Client: The target is a Zn-ribbon domain-containing OB-fold protein from Rhodoligotrophos: MNVQTAEETAIQSLAGDAIARGSDGRPVLIGGECGHCGGQMFPRAPVCPACMSEDMRPLELPREGIVYAFTTAHVGPAHWHKPFMVGYVDLPNGVRVFSHLRGEGLRIGDTVQLASGELGRDADGMPIMSFVFQPVERA

The starting nanobody, numbered sequentially along its chain, is: EVQLQASGGGLVQAGGSLRLSCAASRSIDDFLFTGWYRQAPGKQRELVASILIDGIKLYPDSVKGRFAISRDNAENTVYLQMNSLKPEDTAVYYCNTLTFDFRNFWGQGTQVTVSS

This is the structural model for those sequences.
């Protein structure tokens, strides 16, 4: 077990059921799809906002997307590292995900991929882990 | 939990204006964003405005320059000012927020109808 893999597998439930571990050991986002109207979203809501159906099914989302917009925030929850980047990522299936964003020189329109990342440390010094989107790594 | 109450919809002539309100049951300082979405019959829900935790405002090109999002932290309310309305703006409008623990909350929709 290496340190990075252990941290990835220990992603805290900060995002609840919105993130899972794929068969390849990498994180995958779990959105929602309404079984009545087909509306898709992230995170999954318990009731479809369009048709009020409670048939909200889990939907595995693509791992890569395009940065639609982002900002560098200087305020946020206690114990989160500051400043931090957050914004919207457009996935190929049409779902727009709000996420932490990483990467030096990040620009609107960049291709980014899902990863795990440390958002901060709690009062005991333990990592607060969640999902992030970051530039696609090259071979 | 977070309750969101959207209001201010109605019937308006093309070229007119409406102001939507989204009142939150807790401090909007605790939200990563508050956004307005709309959905017309047979279409996908689309974002029309978002205000992020740092106050940055985002709009798609279809409404940029016509819609303005703002917030009043003392009233825990987010507003959408819609100007120069067009018939294609006819839709049910929803407000939405994401909390720091990534929980997704939606208000009830409010109908906006723009007559030609």
């Amino acid at each position: 077990m290496n340190v990075q893999t252990a941290e990835e597998t220990a992603i805290q439930s900060l995002a609840g059921d919105a993130i899972a571990r794929g068969s390849d050991g990498r994180p995958v986002l779990i959105g929602g799809e309404c079984g009545h109207c087909g509306g898709q979203m992230f995170p999954r809501a318990p009731v479809c906002p369009a048709c009020m159906s409670e048939d909200m099914r889990p939907l595995e989302l693509p791992r890569e997307g395009i940065v639609y917009a982002f900002t560098t925030a200087h305020v946020g929850p206690a114990h989160w590292h500051k400043p931090f980047m957050v914004g919207y990522v457009d996935l190929p299936n049409g779902v727009r995900v709000f996420s932490h964003l990483r990467g030096e020189g990040l620009r609107i329109g960049d291709t980014v991929q899902l990863a795990s990342g440390e958002l901060g440390r709690d009062a005991d010094g333990m990592p607060i882990m969640s999902f992030v989107f970051q530039p696609v790594e090259r071979a | 939990e977070v309750q969101l109450q959207a209001s201010g919809g109605g019937l308006v002539q093309a070229g007119g204006s409406l102001r939507l309100s989204c009142a939150a049951s807790r401090s909007i300082d605790d939200f990563l964003f508050t956004g307005w979405y709309r959905q017309a019959p047979g279409k996908q829900r689309e974002l029309v405005a978002s205000i992020l935790i740092d106050g940055i405002k985002l709009y798609p090109d279809s409404v940029k320059g016509r819609f303005a999002i703002s917030r009043d932290n003392a009233e825990n309310t987010v507003y959408l000012q819609m100007n120069s309305l067009k018939p294609e703006d006819t839709a049910v409008y929803y407000c939405n927020t994401l909390t720091f623990d990534f929980r997704n909350f939606w208000g009830q929709g409010t109908q906006v109808t723009v007559s030609s």

Consultant: All the structures and outcomes here are computed predictions, untested by experiment.

Client: The first round swaps the binder's leucine 52 to isoleucine in CDR2 and leucine 98 to phenylalanine in CDR3. Both leucines touch the target's Phe98, and Leu98 also meets its Pro43. What happens?

Consultant: The variant ranks far worse, with no reliable pose, so the starting design remains the reference. A ring may crowd the space between Pro43 and Phe98, but either swap could be responsible.

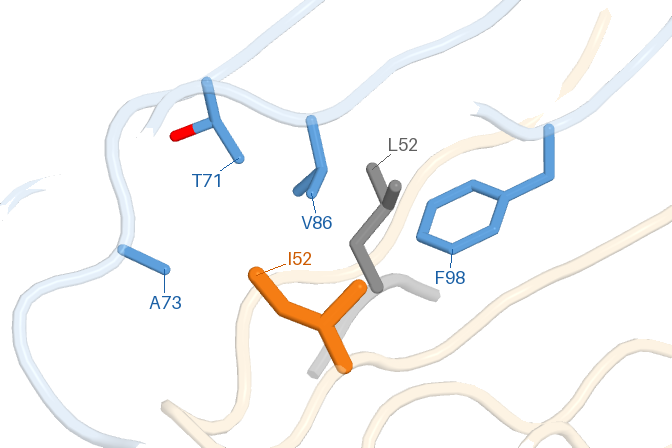
Leucine 52 to isoleucine near the target's Thr71, Ala73, Val86 and Phe98, with the old side chain gray, the new one orange and target residues blue. The close-ups each come from a single predicted structure, whose polar contacts are dashed; a bond that most other predictions lack is treated as absent in the text.

Client: What about phenylalanine 100 to glutamate with phenylalanine 102 to tyrosine? In CDR3, Phe100 lies against the target's Gly76 and Pro77, and Phe102 against its Leu14, Ala15 and Phe131.

Consultant: Predicted affinity decreases, and the placement is uncertain. Both swaps bring polar groups to largely nonpolar surfaces, where shedding water may go uncompensated.

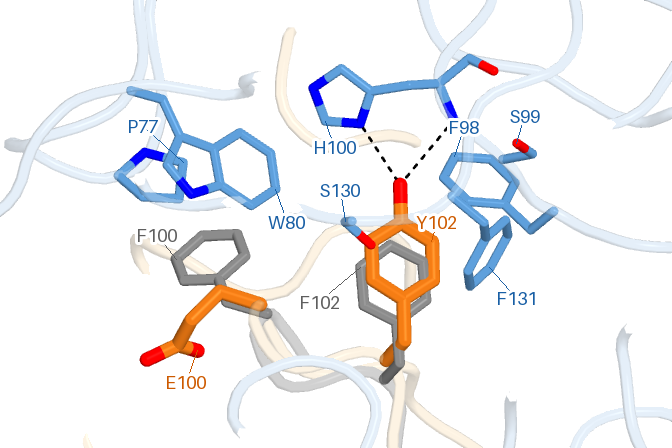
Phenylalanine 100 to glutamate and phenylalanine 102 to tyrosine near the target's Pro77, Trp80 and Phe131.

Client: And phenylalanine 100 to isoleucine alone, at that Gly76 and Pro77 contact?

Consultant: It is predicted to bind much worse and finds no convincing pose. Aromatic rings stack well on proline, so this design may depend on that flat face.

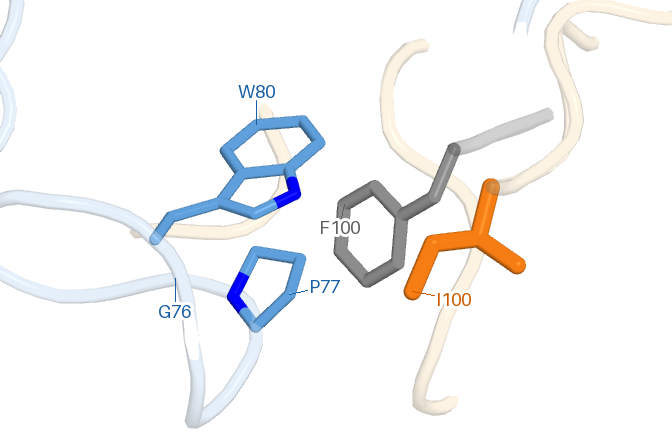
Phenylalanine 100 to isoleucine beside the target's Gly76, Pro77 and Trp80.

Client: Next come isoleucine 56 to tyrosine and phenylalanine 102 to arginine. Ile56, in CDR2, touches the target's strand residue Thr71, while Phe102 meets Leu14, Ala15 and Phe131.

Consultant: Together they rank far worse, without a dependable pose. Charge on that hydrophobic patch could be costly, as could bulk beside Thr71.

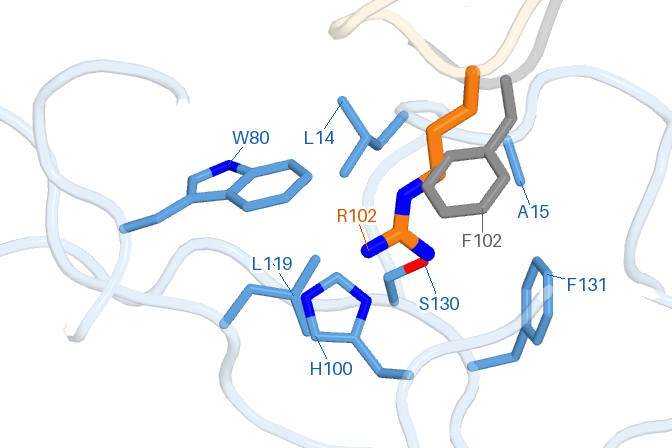
Phenylalanine 102 to arginine, overlaid on the reference pose near the target's Leu14, Ala15 and Phe131.

Client: Suppose we swap phenylalanine 100 to tryptophan, again at the target's Gly76 and Pro77?

Consultant: Predicted affinity decreases sharply, and no clear pose emerges. Being aromatic is apparently insufficient, and the double ring may be too large here.

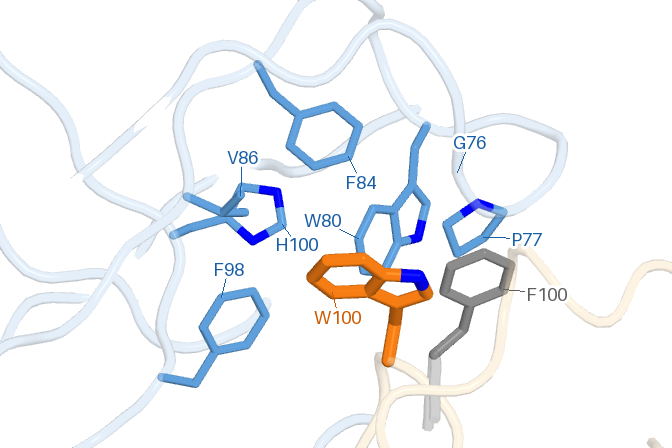
Phenylalanine 100 to tryptophan near the target's Gly76, Pro77 and Trp80.

Client: How do isoleucine 56 to leucine and phenylalanine 100 to leucine fare? The originals touch the target's Thr71 and its Gly76 and Pro77, respectively.

Consultant: The pair ranks much worse and cannot be placed reliably. Both positions stay hydrophobic, which suggests that shape matters at one or both.

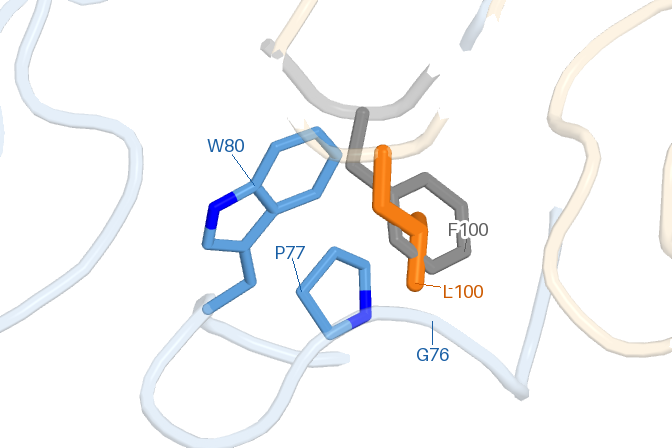
Phenylalanine 100 to leucine, overlaid on the reference pose beside the target's Gly76, Pro77 and Trp80.

Client: Now take leucine 52 to alanine with aspartate 101 to tyrosine. Leu52 rests on the target's Phe98, and Asp101, in CDR3, only grazes its Leu14.

Consultant: This variant is predicted to bind far worse, with its pose unresolved. Alanine may leave a gap over Phe98, though the tyrosine could also disturb CDR3.

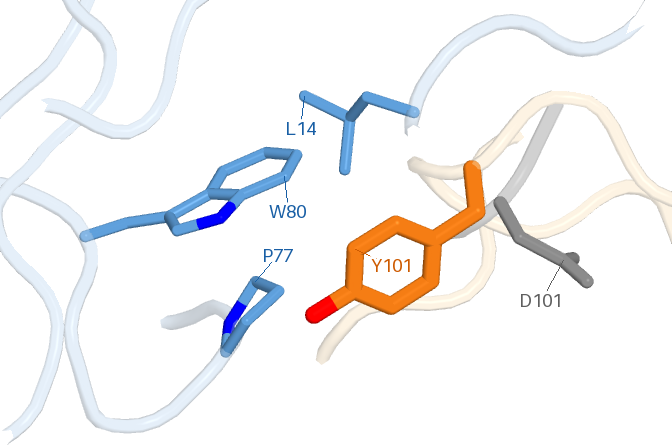
Aspartate 101 to tyrosine near the target's Leu14, Pro77 and Trp80.

Client: Asn104, in CDR3, sits against the target's Pro43 and hydrogen-bonds to its backbone. What does asparagine 104 to aspartate do?

Consultant: It ranks far worse, and the pose becomes uncertain. Proline's backbone offers only a carbonyl, which needs a hydrogen-bond donor. Asparagine supplies one and aspartate does not, which probably explains the loss.

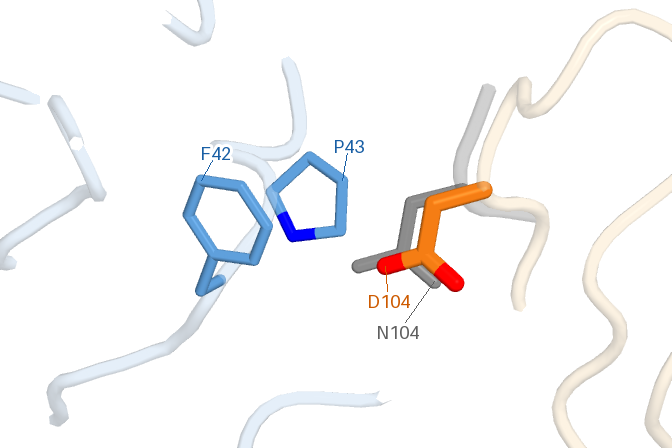
Asparagine 104 to aspartate, overlaid on the reference pose beside the target's Phe42 and Pro43.

Client: What of leucine 98 to arginine, where the leucine touches the target's Pro43 and Phe98?

Consultant: Predicted affinity decreases steeply, leaving no trustworthy pose. Considering the earlier phenylalanine too, this spot may need something both compact and nonpolar.

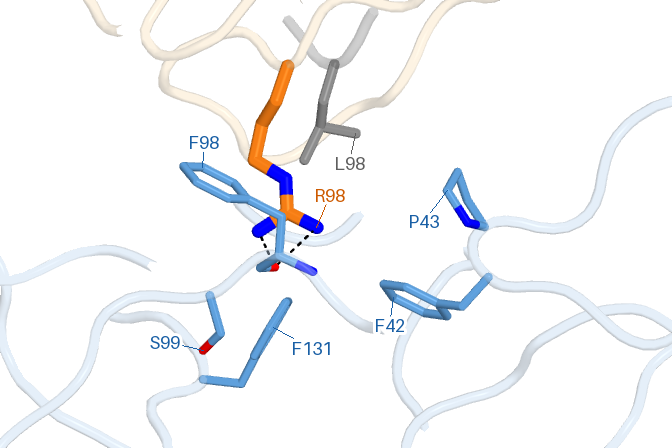
Leucine 98 to arginine near the target's Phe42, Pro43, Phe98 and Phe131.

Client: Ser50, in CDR2, lies against the target's Tyr88 and hydrogen-bonds to it. How does serine 50 to arginine compare?

Consultant: It ranks much worse, with no settled placement. Arginine can donate hydrogen bonds, but is probably too long for such a close contact.

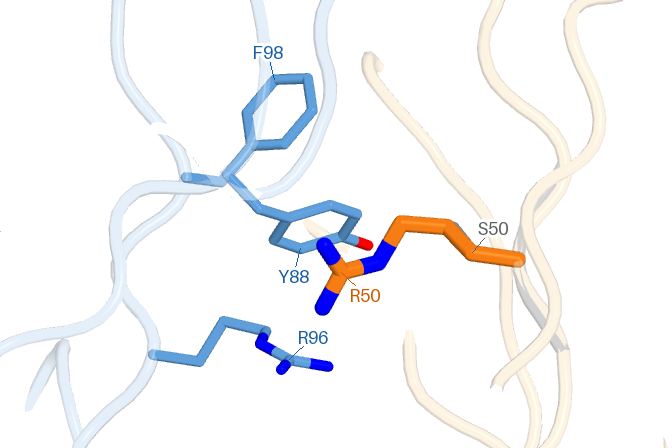
Serine 50 to arginine, overlaid on the reference pose near the target's Tyr88, Arg96 and Phe98.

Client: And aspartate 54 to glutamine with aspartate 101 to phenylalanine? Asp54, in CDR2, hydrogen-bonds to the target's Thr71 and touches Ala73, while Asp101 brushes Leu14.

Consultant: The combination is predicted to bind far worse and lacks a credible pose. Glutamine may overreach at the strand. Alternatively, a ring at 101 may be the trouble, since both variants carrying one fare badly.

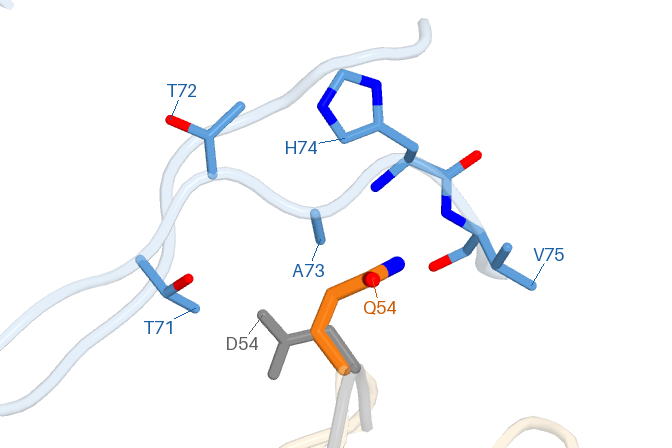
Aspartate 54 to glutamine beside the target's Thr71 through Val75.

Client: What about leucine 52 to isoleucine by itself, where the leucine meets the target's Phe98?

Consultant: It ranks better and becomes the reference. Ile52 keeps the Phe98 contact, and the binder's Asp54 now touches the target's His74. Branching nearer the backbone may settle CDR2 against the target. This also points to leucine 98 to phenylalanine as the likely problem in the first round.

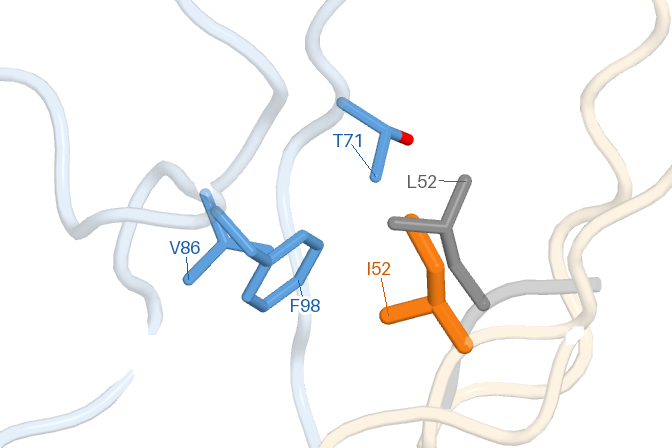
Leucine 52 to isoleucine near the target's Thr71, Val86 and Phe98.

Client: The next round pairs isoleucine 28 to leucine with isoleucine 56 to valine. Ile28, in CDR1, has no lasting target contact, and Ile56 touches the target's Thr71.

Consultant: Predicted affinity increases, so both swaps join Ile52 in the reference. Leu28 still makes no consistent contact and Val56 still meets Thr71, so the contacts explain neither the gain nor which swap provides it.

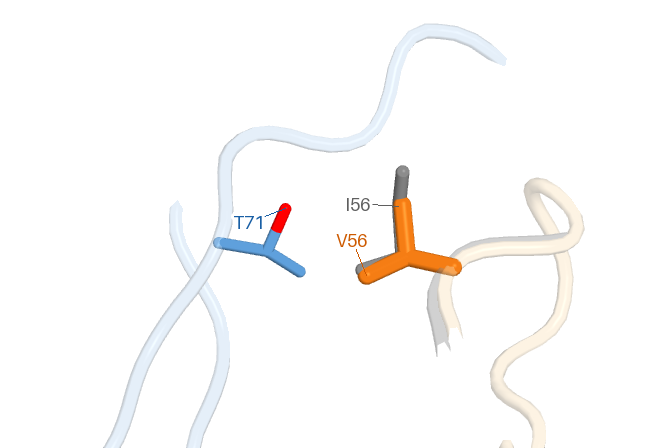
Isoleucine 56 to valine beside the target's Thr71.

Client: How about leucine 58 to valine with phenylalanine 100 to isoleucine? Leu58, in CDR2, touches the target's Ala69 and Tyr88, and Phe100 now meets its Pro77 and Trp80.

Consultant: They rank about the same, and the reference stands. Val58 keeps both contacts and adds the target's Tyr68, while Ile100 retains only Pro77. Elsewhere, the binder's Tyr59 backbone hydrogen-bonds to Tyr68, its Phe33 gains Tyr88 and its Ile52 gains Thr71, but Asp54 loses Val75.

Isoleucine at 100 is far more costly in the starting design, so the ring is not indispensable. Added contacts along the target's strands may compensate here.

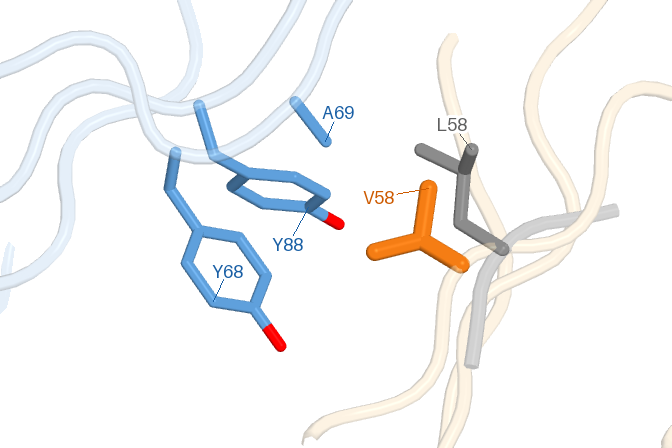
Leucine 58 to valine beside the target's Tyr68, Ala69 and Tyr88.

Client: And phenylalanine 33 to leucine with leucine 58 to methionine? Phe33, in CDR1, touches the target's Phe98, and Leu58 its Ala69 and Tyr88.

Consultant: This pair is predicted to bind better, making it the new reference. Leu33 stays on Phe98, while Met58 keeps Tyr88 and trades Ala69 for Phe98. The binder's Ile52 gains the target's Ala73, and its Leu32 loses Trp80. A smaller side chain at 33 and a flexible one at 58 may fit around the two target rings more closely, though neither swap is isolated.

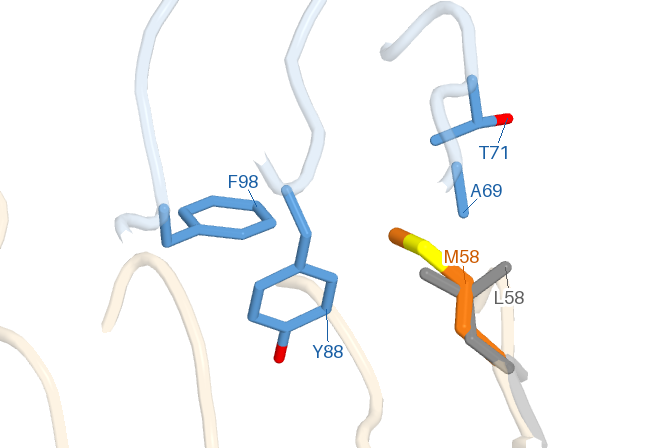
Leucine 58 to methionine near the target's Ala69, Thr71, Tyr88 and Phe98.

Client: What happens with leucine 33 to tyrosine and phenylalanine 100 to lysine? Leu33 rests on the target's Phe98, and Phe100 on its Pro77 and Trp80.

Consultant: The variant ranks far worse, with no reliable pose, and neither swap is kept. Tyrosine may bury an unpaired hydroxyl, and lysine brings charge to a nonpolar contact. Either could contribute.

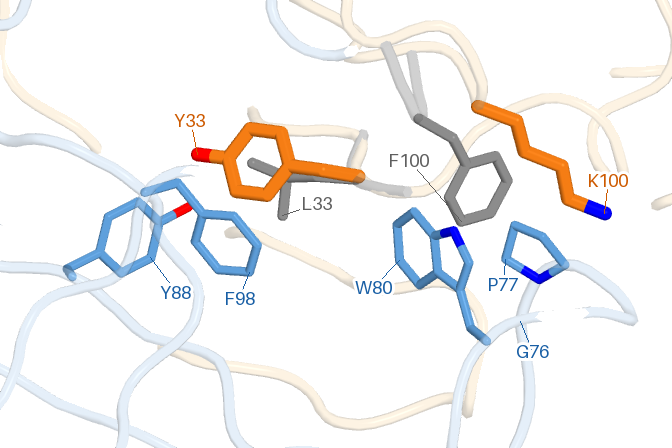
Leucine 33 to tyrosine and phenylalanine 100 to lysine, overlaid on the reference pose near the target's Pro77, Trp80, Tyr88 and Phe98.

Client: Which design is best overall?

Consultant: The one carrying Leu28, Leu33, Ile52, Val56 and Met58. It ranks far better than the start and has a confidently predicted interface. Its sequence is: EVQLQASGGGLVQAGGSLRLSCAASRSLDDFLLTGWYRQAPGKQRELVASIIIDGVKMYPDSVKGRFAISRDNAENTVYLQMNSLKPEDTAVYYCNTLTFDFRNFWGQGTQVTVSS

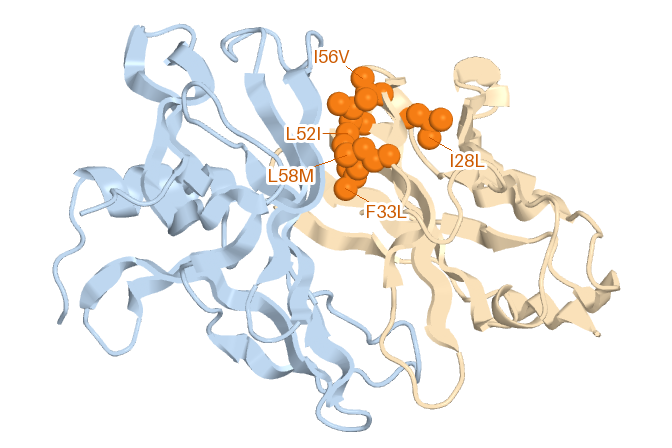
The final complex, with the target pale blue, the binder pale orange and side chains that differ from the start as orange spheres.

Client: So what does this target want from a binder?

Consultant: The predictions favor aliphatic side chains around the target's Phe98, supplied by the binder's Leu32, Leu33, Ile52, Met58 and Leu98. The target's Tyr88 takes further packing from Leu47 and Met58, and a hydrogen bond from the small Ser50. Compact Val56 suits the target's Thr71, and Asp54 hydrogen-bonds to its His74 backbone.

In CDR3, they favor a donor such as Asn104 for the target's Pro43 carbonyl, Phe102 against its Phe131, and Phe100 against its Pro77 and Trp80, although isoleucine at 100 is tolerated in one combination. The framework's Tyr94 and Trp106 cover the target's Pro49, a contact no swap probes.

They disfavor arginine at binder positions 50 and 98, aspartate at 104, tryptophan at 100 and probably a ring at 98. Less certainly, because these swaps come only in pairs, they argue against charge at 100 or 102, rings at 56 or 101, tyrosine at 33 and alanine at 52.